Biochemist: Which surface of the target, a DUF2185 domain-containing protein from Bacillota, does this nanobody cover?

Target: MKFPFSDEPNTATIVCCHVLEKNEPILFASHDEDDGMWQFLCGHTHETDEARIISLLAAFEIDPSIGELKDMPCGYYATRESIEDHWIVNKIHSNEGDLNE

Starting binder: EVQLVESGGGVVQPGRSLRLSCAASGFTLSYSPVHWVRQAPGKGLEWIGNIFADDKKTYNPSLKSLVTISRDDSTNTLYLQMNSLRAEDTAIYYCARVKLRDFEESDEDPFSYWGKGTLVTVSS

Computed backbone of the complex, before any changes:
């Protein structure tokens, strides 16, 4: 399958060690507004030393279903309960960008 | 306030070595991993590596033989040693502290802290 993201394949992307090293499923994704980076995480709570950086292509090769999020804009995140479930996309509720009035 | 300041960039000849520094303030490097990344002209961000609190080092496999990361806890400074530089190593080099998001995300954005970068130009 061809790489579906508009980002370059060698773009730095954050994953947790559980996804990268322990074969945990990717259940959370974010597209961060501050730096434009993607995160792809398991469903556990995380410590700061659990961050790993790999290429976006490498993350896609771990789980091609993240390609379904190719059009998710910065400032959004997505969750699912299992790799068999659909992604549920939500806006990140932070700072002055898109707070409800 | 968390700050990261890269330094040590400049113009170097191919085959030479260069050491970059990343001075951290507002937090302790040994408790929060900071990563080296770079961006060559017209390319995306490429991860270089990091050093953890227990001094474990991880590197991009394609760069592992060319770089060494170290940390000086007394000055709260991270270093990137680059050897045998090539024209393709021309890039802006950043150090970055990243925060992982959780499912139970509050209304607060995660912070990823980046320095302004230091330019390395390898003239061939």
């Amino acid at each position: 399958m061809k790489f579906p993201f508009s980002d370059e394949p060698n773009t730095a992307t954050i994953v947790c060690c559980h996804v990268l090293e322990k074969n945990e499923p990717i259940l959370f994704a974010s597209h961060d507004e501050d730096d434009g980076m993607w995160q792809f995480l398991c469903g556990h709570t995380h410590e700061t030393d659990e961050a790993r950086i790999i290429s976006l292509l490498a993350a896609f090769e771990i789980d091609p279903s993240i390609g379904e999020l190719k059009d998710m804009p910065c400032g959004y995140y997505a969750t699912r309960e299992s790799i068999e479930d659909h992604w549920i996309v939500n806006k990140i509720h932070s700072n002055e960008g898109d707070l409800n009035e | 306030e968390v700050q990261l300041v890269e330094s040590g960039g400049g113009v170097v000849q191919p085959g030479r070595s260069l050491r970059l520094s990343c001075a951290a303030s507002g937090f302790t490097l040994s408790y929060s991993p900071v990563h080296w990344v770079r961006q060559a002209p017209g390319k995306g961000l490429e991860w270089i590596g990091n050093i953890f609190a227990d001094d474990k080092k991880t590197y991009n496999p394609s760069l592992k033989s060319l770089v060494t990361i170290s940390r000086d806890d007394s000055t709260n400074t991270l270093y990137l040693q680059m050897n045998s530089l090539r024209a393709e190593d021309t890039a802006i080099y950043y150090c970055a502290r990243v925060k992982l998001r959780d499912f139970e995300e509050s209304d607060e954005d995660p912070f990823s802290y980046w320095g302004k970068g230091t330019l390395v130009t390898v003239s061939s």

Structural biologist: A set of strands bearing hydrophobic side chains, bordered by an acidic loop and a short acidic helix. All structures and binding outcomes here are computed predictions, not measurements. Numbering is sequential along each chain, with no antibody scheme.

Biochemist: In trial 1, binder S32 grazes target T48, and binder D109 lies near the like-charged target D34. What do S32L and D109N do to complex formation?

Structural biologist: It is predicted to be about unchanged. L32 has no steady contact, and N109 grazes D34. Removing that repulsion brings no evident gain in this pairing.

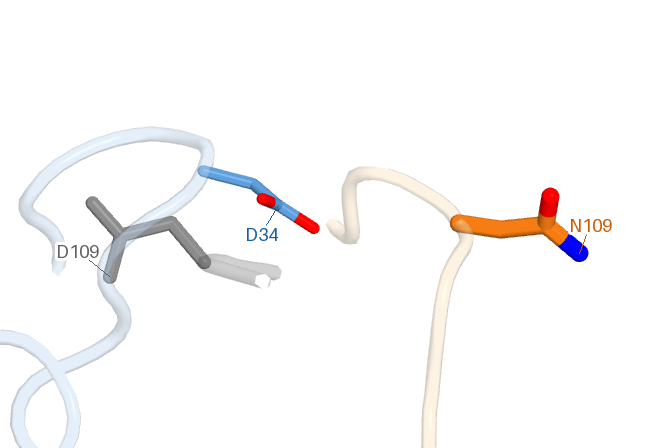
D109N near target D34, with the old binder laid onto the new pose; close-ups show old side chains gray, new ones orange and target residues blue. In every panel, a dashed line is a polar contact in that particular model; the discussion ignores those that don't recur across predictions.

Biochemist: Binder R101 contacts target F28, I92 and Q39 and forms a salt bridge with target D32; binder S106 brushes target H93. Do R101S and S106G strengthen or weaken the complex?

Structural biologist: Neither, by prediction. S101 keeps F28 and hydrogen-bonds to Q39, while G106 has no steady partner. The pose shifts, and a new salt bridge from binder K56 to target D49 may offset the lost one.

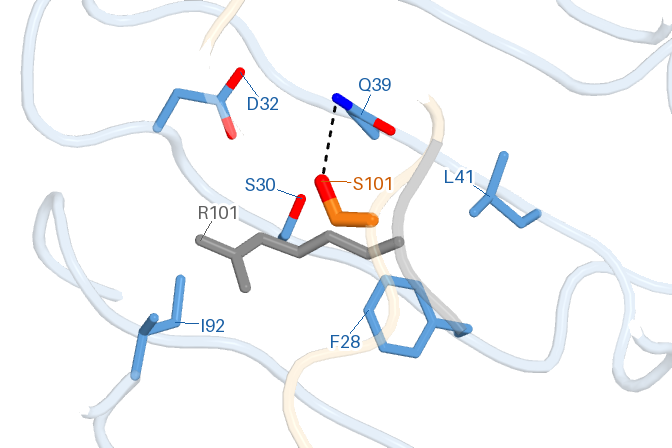
R101S among target F28, D32, Q39 and I92.

Biochemist: Binder L100 nestles among target C16, L41, H46, E50 and A51; binder D107 rests on target H93. Does the L100I, D107G variant bind less or more avidly than the running best?

Structural biologist: About equally avidly, as modelled. Despite a shifted pose, I100 keeps those contacts, suggesting the pocket accepts either aliphatic shape. G107 grazes target N95.

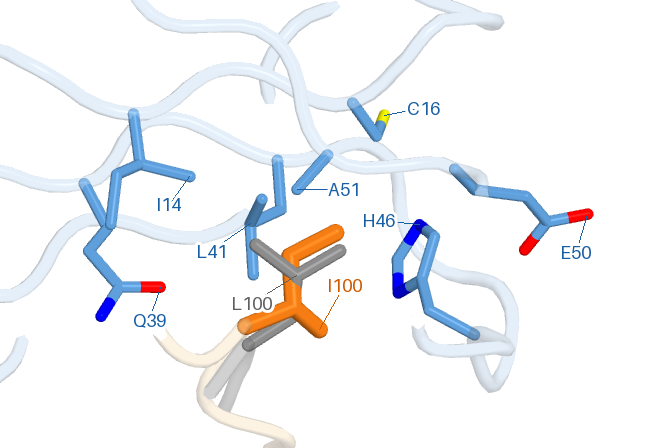
L100I among target C16, L41, H46 and A51.

Biochemist: Binder S112 hydrogen-bonds to target D35. Predict the effect of S112D together with D109N, beside target D34.

Structural biologist: Complex formation is predicted to be disfavoured, and no reliable pose emerges. Since D109N is tolerated in trial 1, suspicion falls on D112 facing the acidic loop.

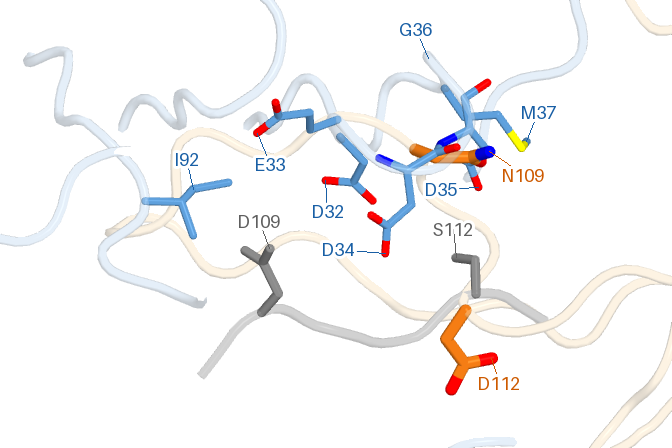
S112D and D109N, laid onto the earlier pose, near target D34 and D35.

Biochemist: Do L100T and R101W, replacing the binder's pocket leucine and its bridge to target D32, strengthen or weaken the complex?

Structural biologist: They are predicted to weaken it, leaving the pose uncertain. Threonine may underfill the pocket, or tryptophan may crowd its neighbours.

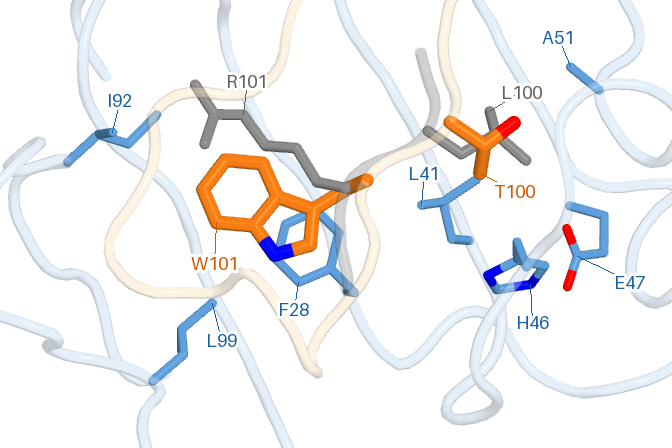
L100T and R101W near target F28, L41 and H46.

Biochemist: Binder F103 lies against target F28 and T79. With F103Y and the pocket replacement L100D, is binding less or more avid?

Structural biologist: Less avid, by prediction, with no dependable pose. Burying a carboxylate is a plausible cost. The starting design remains the running best.

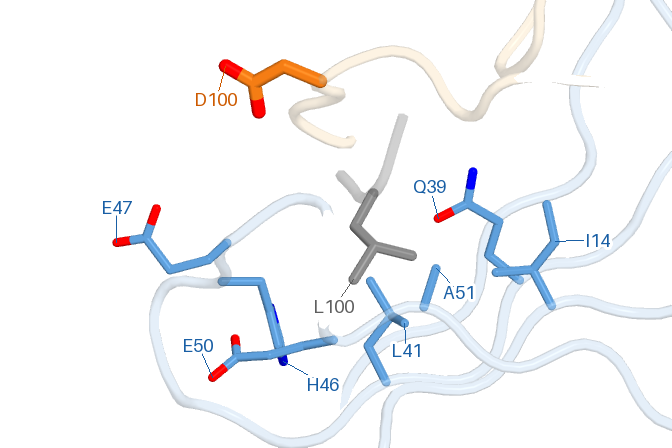
L100D, laid onto the earlier pose, near target L41, H46 and E50.

Biochemist: Binder T58, in CDR2, has no steady contact, and S106, in CDR3, only brushes target H93. How do T58N and S106L affect complex formation?

Structural biologist: It is predicted to be strongly favoured, making this the running best. N58 hydrogen-bonds to target D49, and L106 settles against target F28 and Y77. The pose shifts, pairing binder K56 with D49 too. Both the polar bonding and the covering of aromatic rings could contribute.

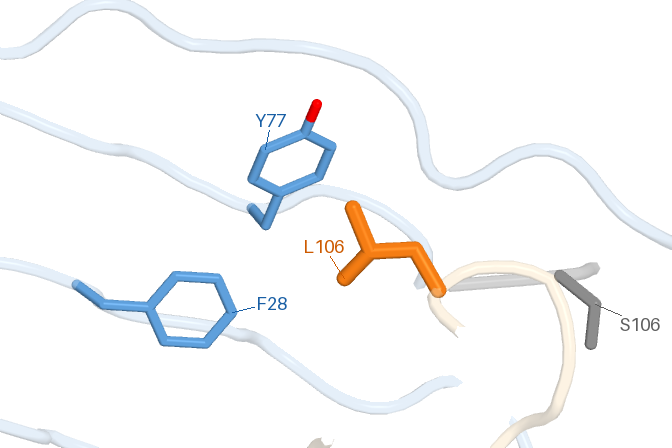
S106L beside target F28 and Y77, with the old binder laid onto the new pose.

Biochemist: Binder F52 now lies against target D49, and binder F111 against target D34 and D35. Do F52N and F111R strengthen or weaken the complex?

Structural biologist: They strengthen the modelled complex, and both carry forward. N52 hydrogen-bonds to D49, while R111 only skims its two aspartates. Polar side chains probably suit these acidic patches better than phenyl rings.

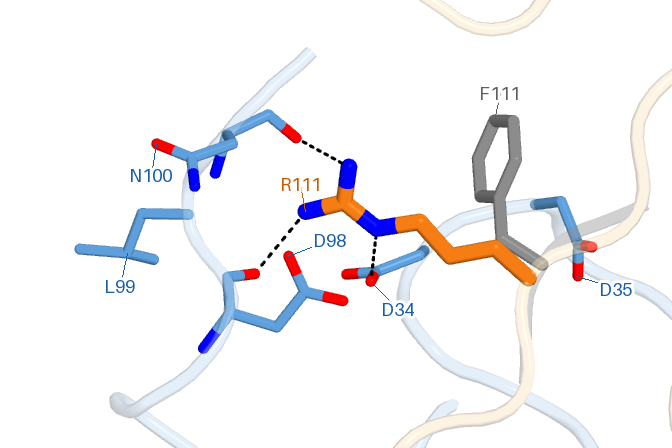
F111R near target D34 and D35.

Biochemist: Binder N58 bonds to target D49 and touches target R52; binder E108 has no steady partner. Does the N58L, E108N variant bind less or more avidly?

Structural biologist: Far less avidly, the prediction says. L58 loses both contacts, and binder N50 also releases D49, while N108 merely grazes target D34, S94 and N95. Leucine's inability to supply the side-chain hydrogen bond likely matters.

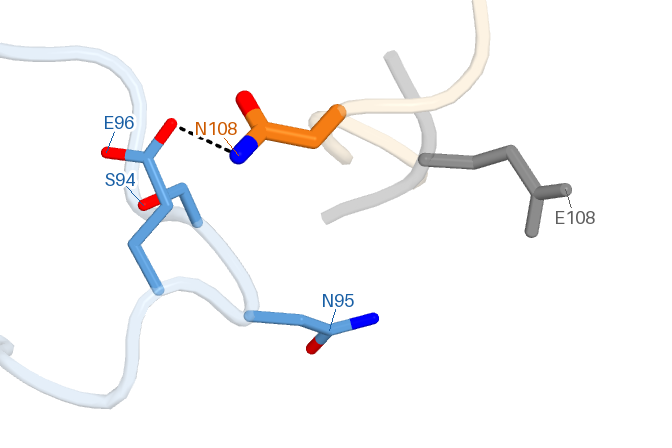
E108N near target S94 and N95, with the old binder laid onto the new pose.

Biochemist: Binder N50 hydrogen-bonds to the backbone of target D49, and binder A96 brushes target I53. Predict the outcome of N50T with A96M.

Structural biologist: Complex formation is predicted to be strongly disfavoured. Neither new residue holds a contact, and binder K56 and N58 both lose D49, suggesting these polar bonds depend on one another.

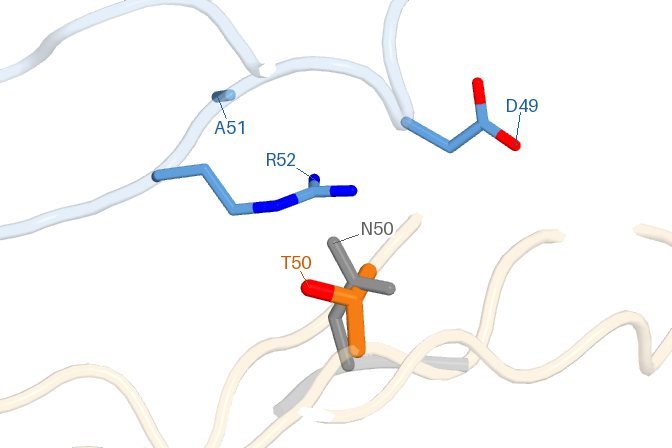
N50T near target D49, A51 and R52.

Biochemist: Binder L106 covers target F28 and Y77, while binder R111 skims the acidic loop. Do L106Y and R111Q strengthen or weaken the complex?

Structural biologist: They are expected to weaken it. Y106 leaves the rings and just reaches target S94; Q111 grazes target D34. Tyrosine may fit the aromatic patch less well than leucine.

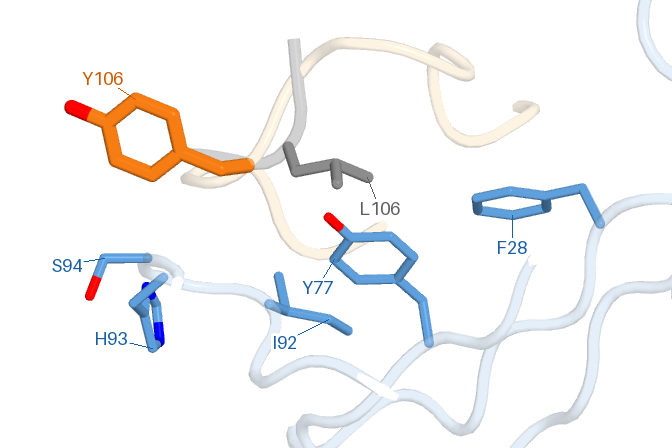
L106Y near target F28, Y77 and S94.

Biochemist: With L100N in the pocket and R111S at the edge of the acidic loop, is binding less or more avid?

Structural biologist: Far less avid, as computed. N100 has no steady contact, although S111 gains hydrogen bonds to target D34. Lost hydrophobic packing is the likelier cause.

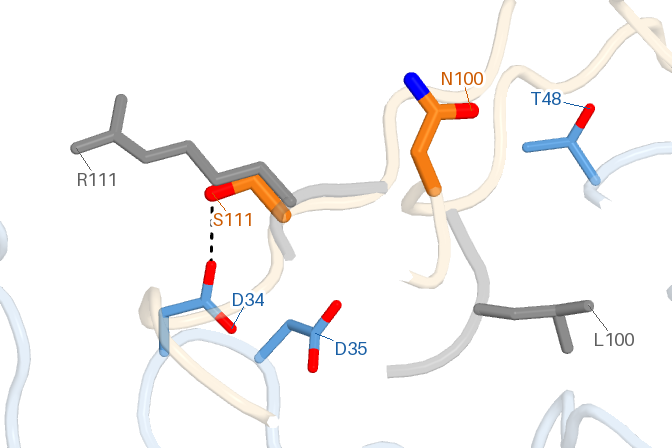
L100N and R111S with target D34, D35 and T48, the old binder laid onto the new pose.

Biochemist: Binder V98 rests on target I14 and I53. What does V98I do to complex formation alongside R111A, by the acidic loop?

Structural biologist: It is predicted to be strongly disfavoured. I98 keeps both partners, and A111 loses only faint contacts, so the contacts don't explain a drop this large.

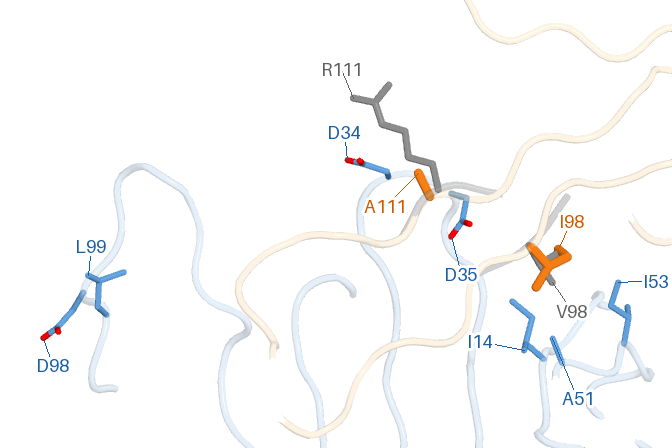
V98I and R111A with target I14, I53, D34 and D35.

Biochemist: Binder L106 sits on the aromatic patch, and binder S112 bonds to target D35. Do L106R and S112D strengthen or weaken the complex?

Structural biologist: They greatly weaken it in the prediction. R106 only brushes target H93, and D112 touches target M37 but puts negative charge beside D35. Lost packing and repulsion may both contribute.

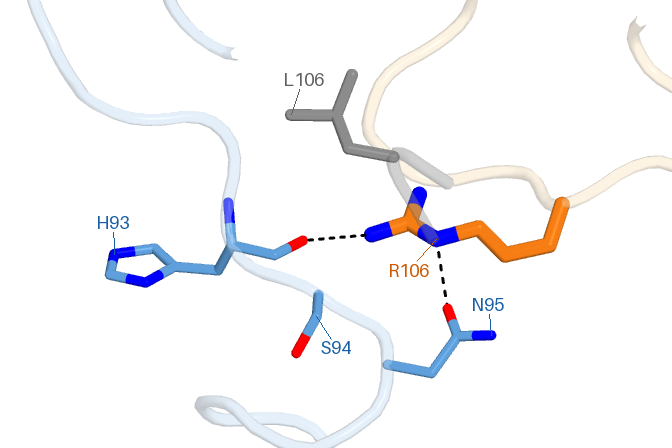
L106R near target H93, S94 and N95, with the old binder laid onto the new pose.

Biochemist: Binder P33, in CDR1, lies against target T48 and D49; binder D107 grazes target H93 and S94. Does the P33T, D107G variant bind less or more avidly?

Structural biologist: More avidly, by prediction, and it becomes the running best. T33 keeps the packing and adds a hydrogen bond to T48, while G107 stays peripheral. That bond, unavailable to proline's side chain, may explain the gain, though neither replacement is isolated.

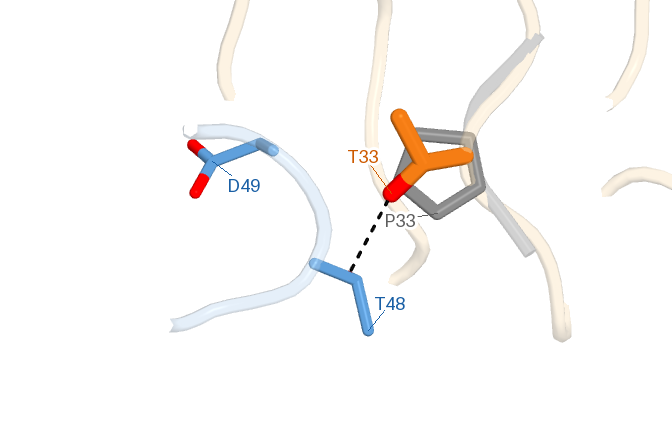
P33T beside target T48 and D49.

Biochemist: Binder N52 now rests on target D49, and binder G107 skims target I92, H93 and S94. Predict the effect of N52F with G107S.

Structural biologist: Complex formation is predicted to be strongly disfavoured. F52 contacts target T48 and D49, and S107 still skims I92 and H93. The ring may strip water from D49 without bonding to it, or the binder's loop may need glycine's flexibility.

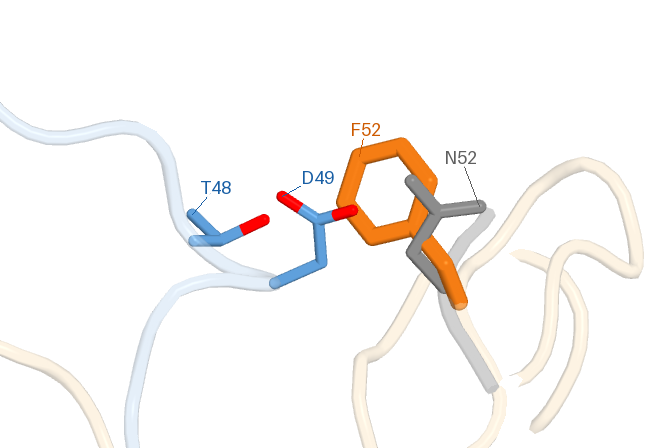
N52F beside target T48 and D49.

Biochemist: Binder L100 now touches target H46, E50 and A51, and binder P110 meets target D32. Do L100I and P110Y strengthen or weaken the complex?

Structural biologist: They are predicted to strengthen it, and both are kept. I100 contacts target C16, L41, H46, T48 and A51; Y110 only brushes target D32 and D35. A fuller pocket is plausible, but L100I brings no gain in trial 3, so the changed surroundings or Y110 may matter.

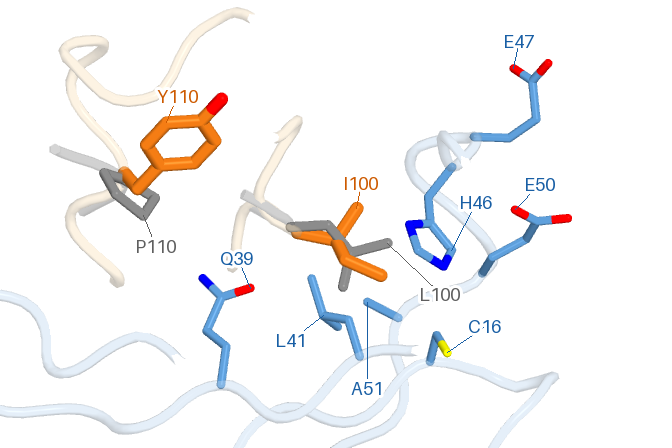
L100I and P110Y, with target C16, L41, H46 and A51.

Biochemist: Binder I100 fills that pocket, and binder R111 now forms a salt bridge with target D34. With I100N and R111D, is binding less or more avid?

Structural biologist: Far less avid, as modelled. N100 retains only target T48, and D111 faces D34 with the same charge. An emptier pocket and repulsion probably outweigh a new bridge from binder K99 to D34.

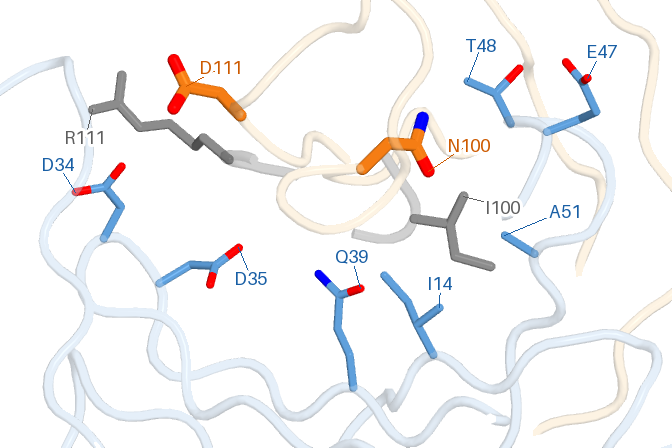
I100N and R111D with target D34, D35, T48 and A51.

Biochemist: Binder E105 has no steady contact. Does E105A, with R111S replacing the arginine paired to target D34, strengthen or weaken the complex?

Structural biologist: Neither, by prediction, so the running best stands. A105 remains unengaged, and S111 grazes the acidic loop. The salt bridge may be dispensable, or new hydrogen bonds from binder D102 to target H46 may compensate.

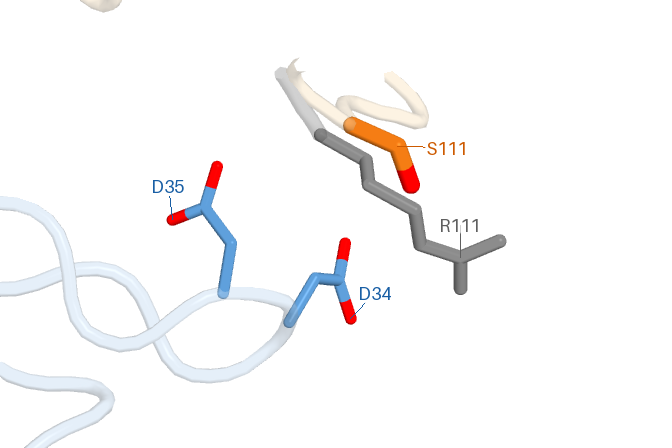
R111S near target D34 and D35.

Biochemist: Which design is best overall?

Structural biologist: The one carrying P33T, F52N, T58N, L100I, S106L, D107G, P110Y and F111R. It is predicted to bind far better than the start, with a confidently modelled interface.

Final binder: EVQLVESGGGVVQPGRSLRLSCAASGFTLSYSTVHWVRQAPGKGLEWIGNINADDKKNYNPSLKSLVTISRDDSTNTLYLQMNSLRAEDTAIYYCARVKIRDFEELGEDYRSYWGKGTLVTVSS

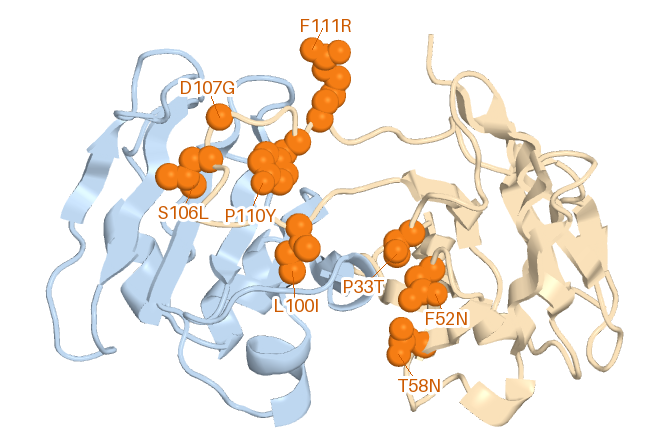
The final complex, with the target pale blue, the binder pale orange and side chains differing from the start as orange spheres.

Biochemist: What does this target want from a binder?

Structural biologist: The predictions favour aliphatic CDR3 side chains on the strands: isoleucine or leucine at binder 100 in the pocket, leucine at 106 on target F28 and Y77, and the retained valine at 98 on target I14 and I53. At the helix they favour polar partners, with binder T33, N50, N52, K56 and N58 surrounding target T48 and D49. At the acidic loop they favour serine at binder 112 and accept arginine or serine at 111.

They disfavour variants with polar residues at binder 100, tyrosine or arginine at 106, aspartate at 111 or 112, or hydrophobic residues at 52 or 58. Because the replacements come in pairs, each single-position preference remains an inference.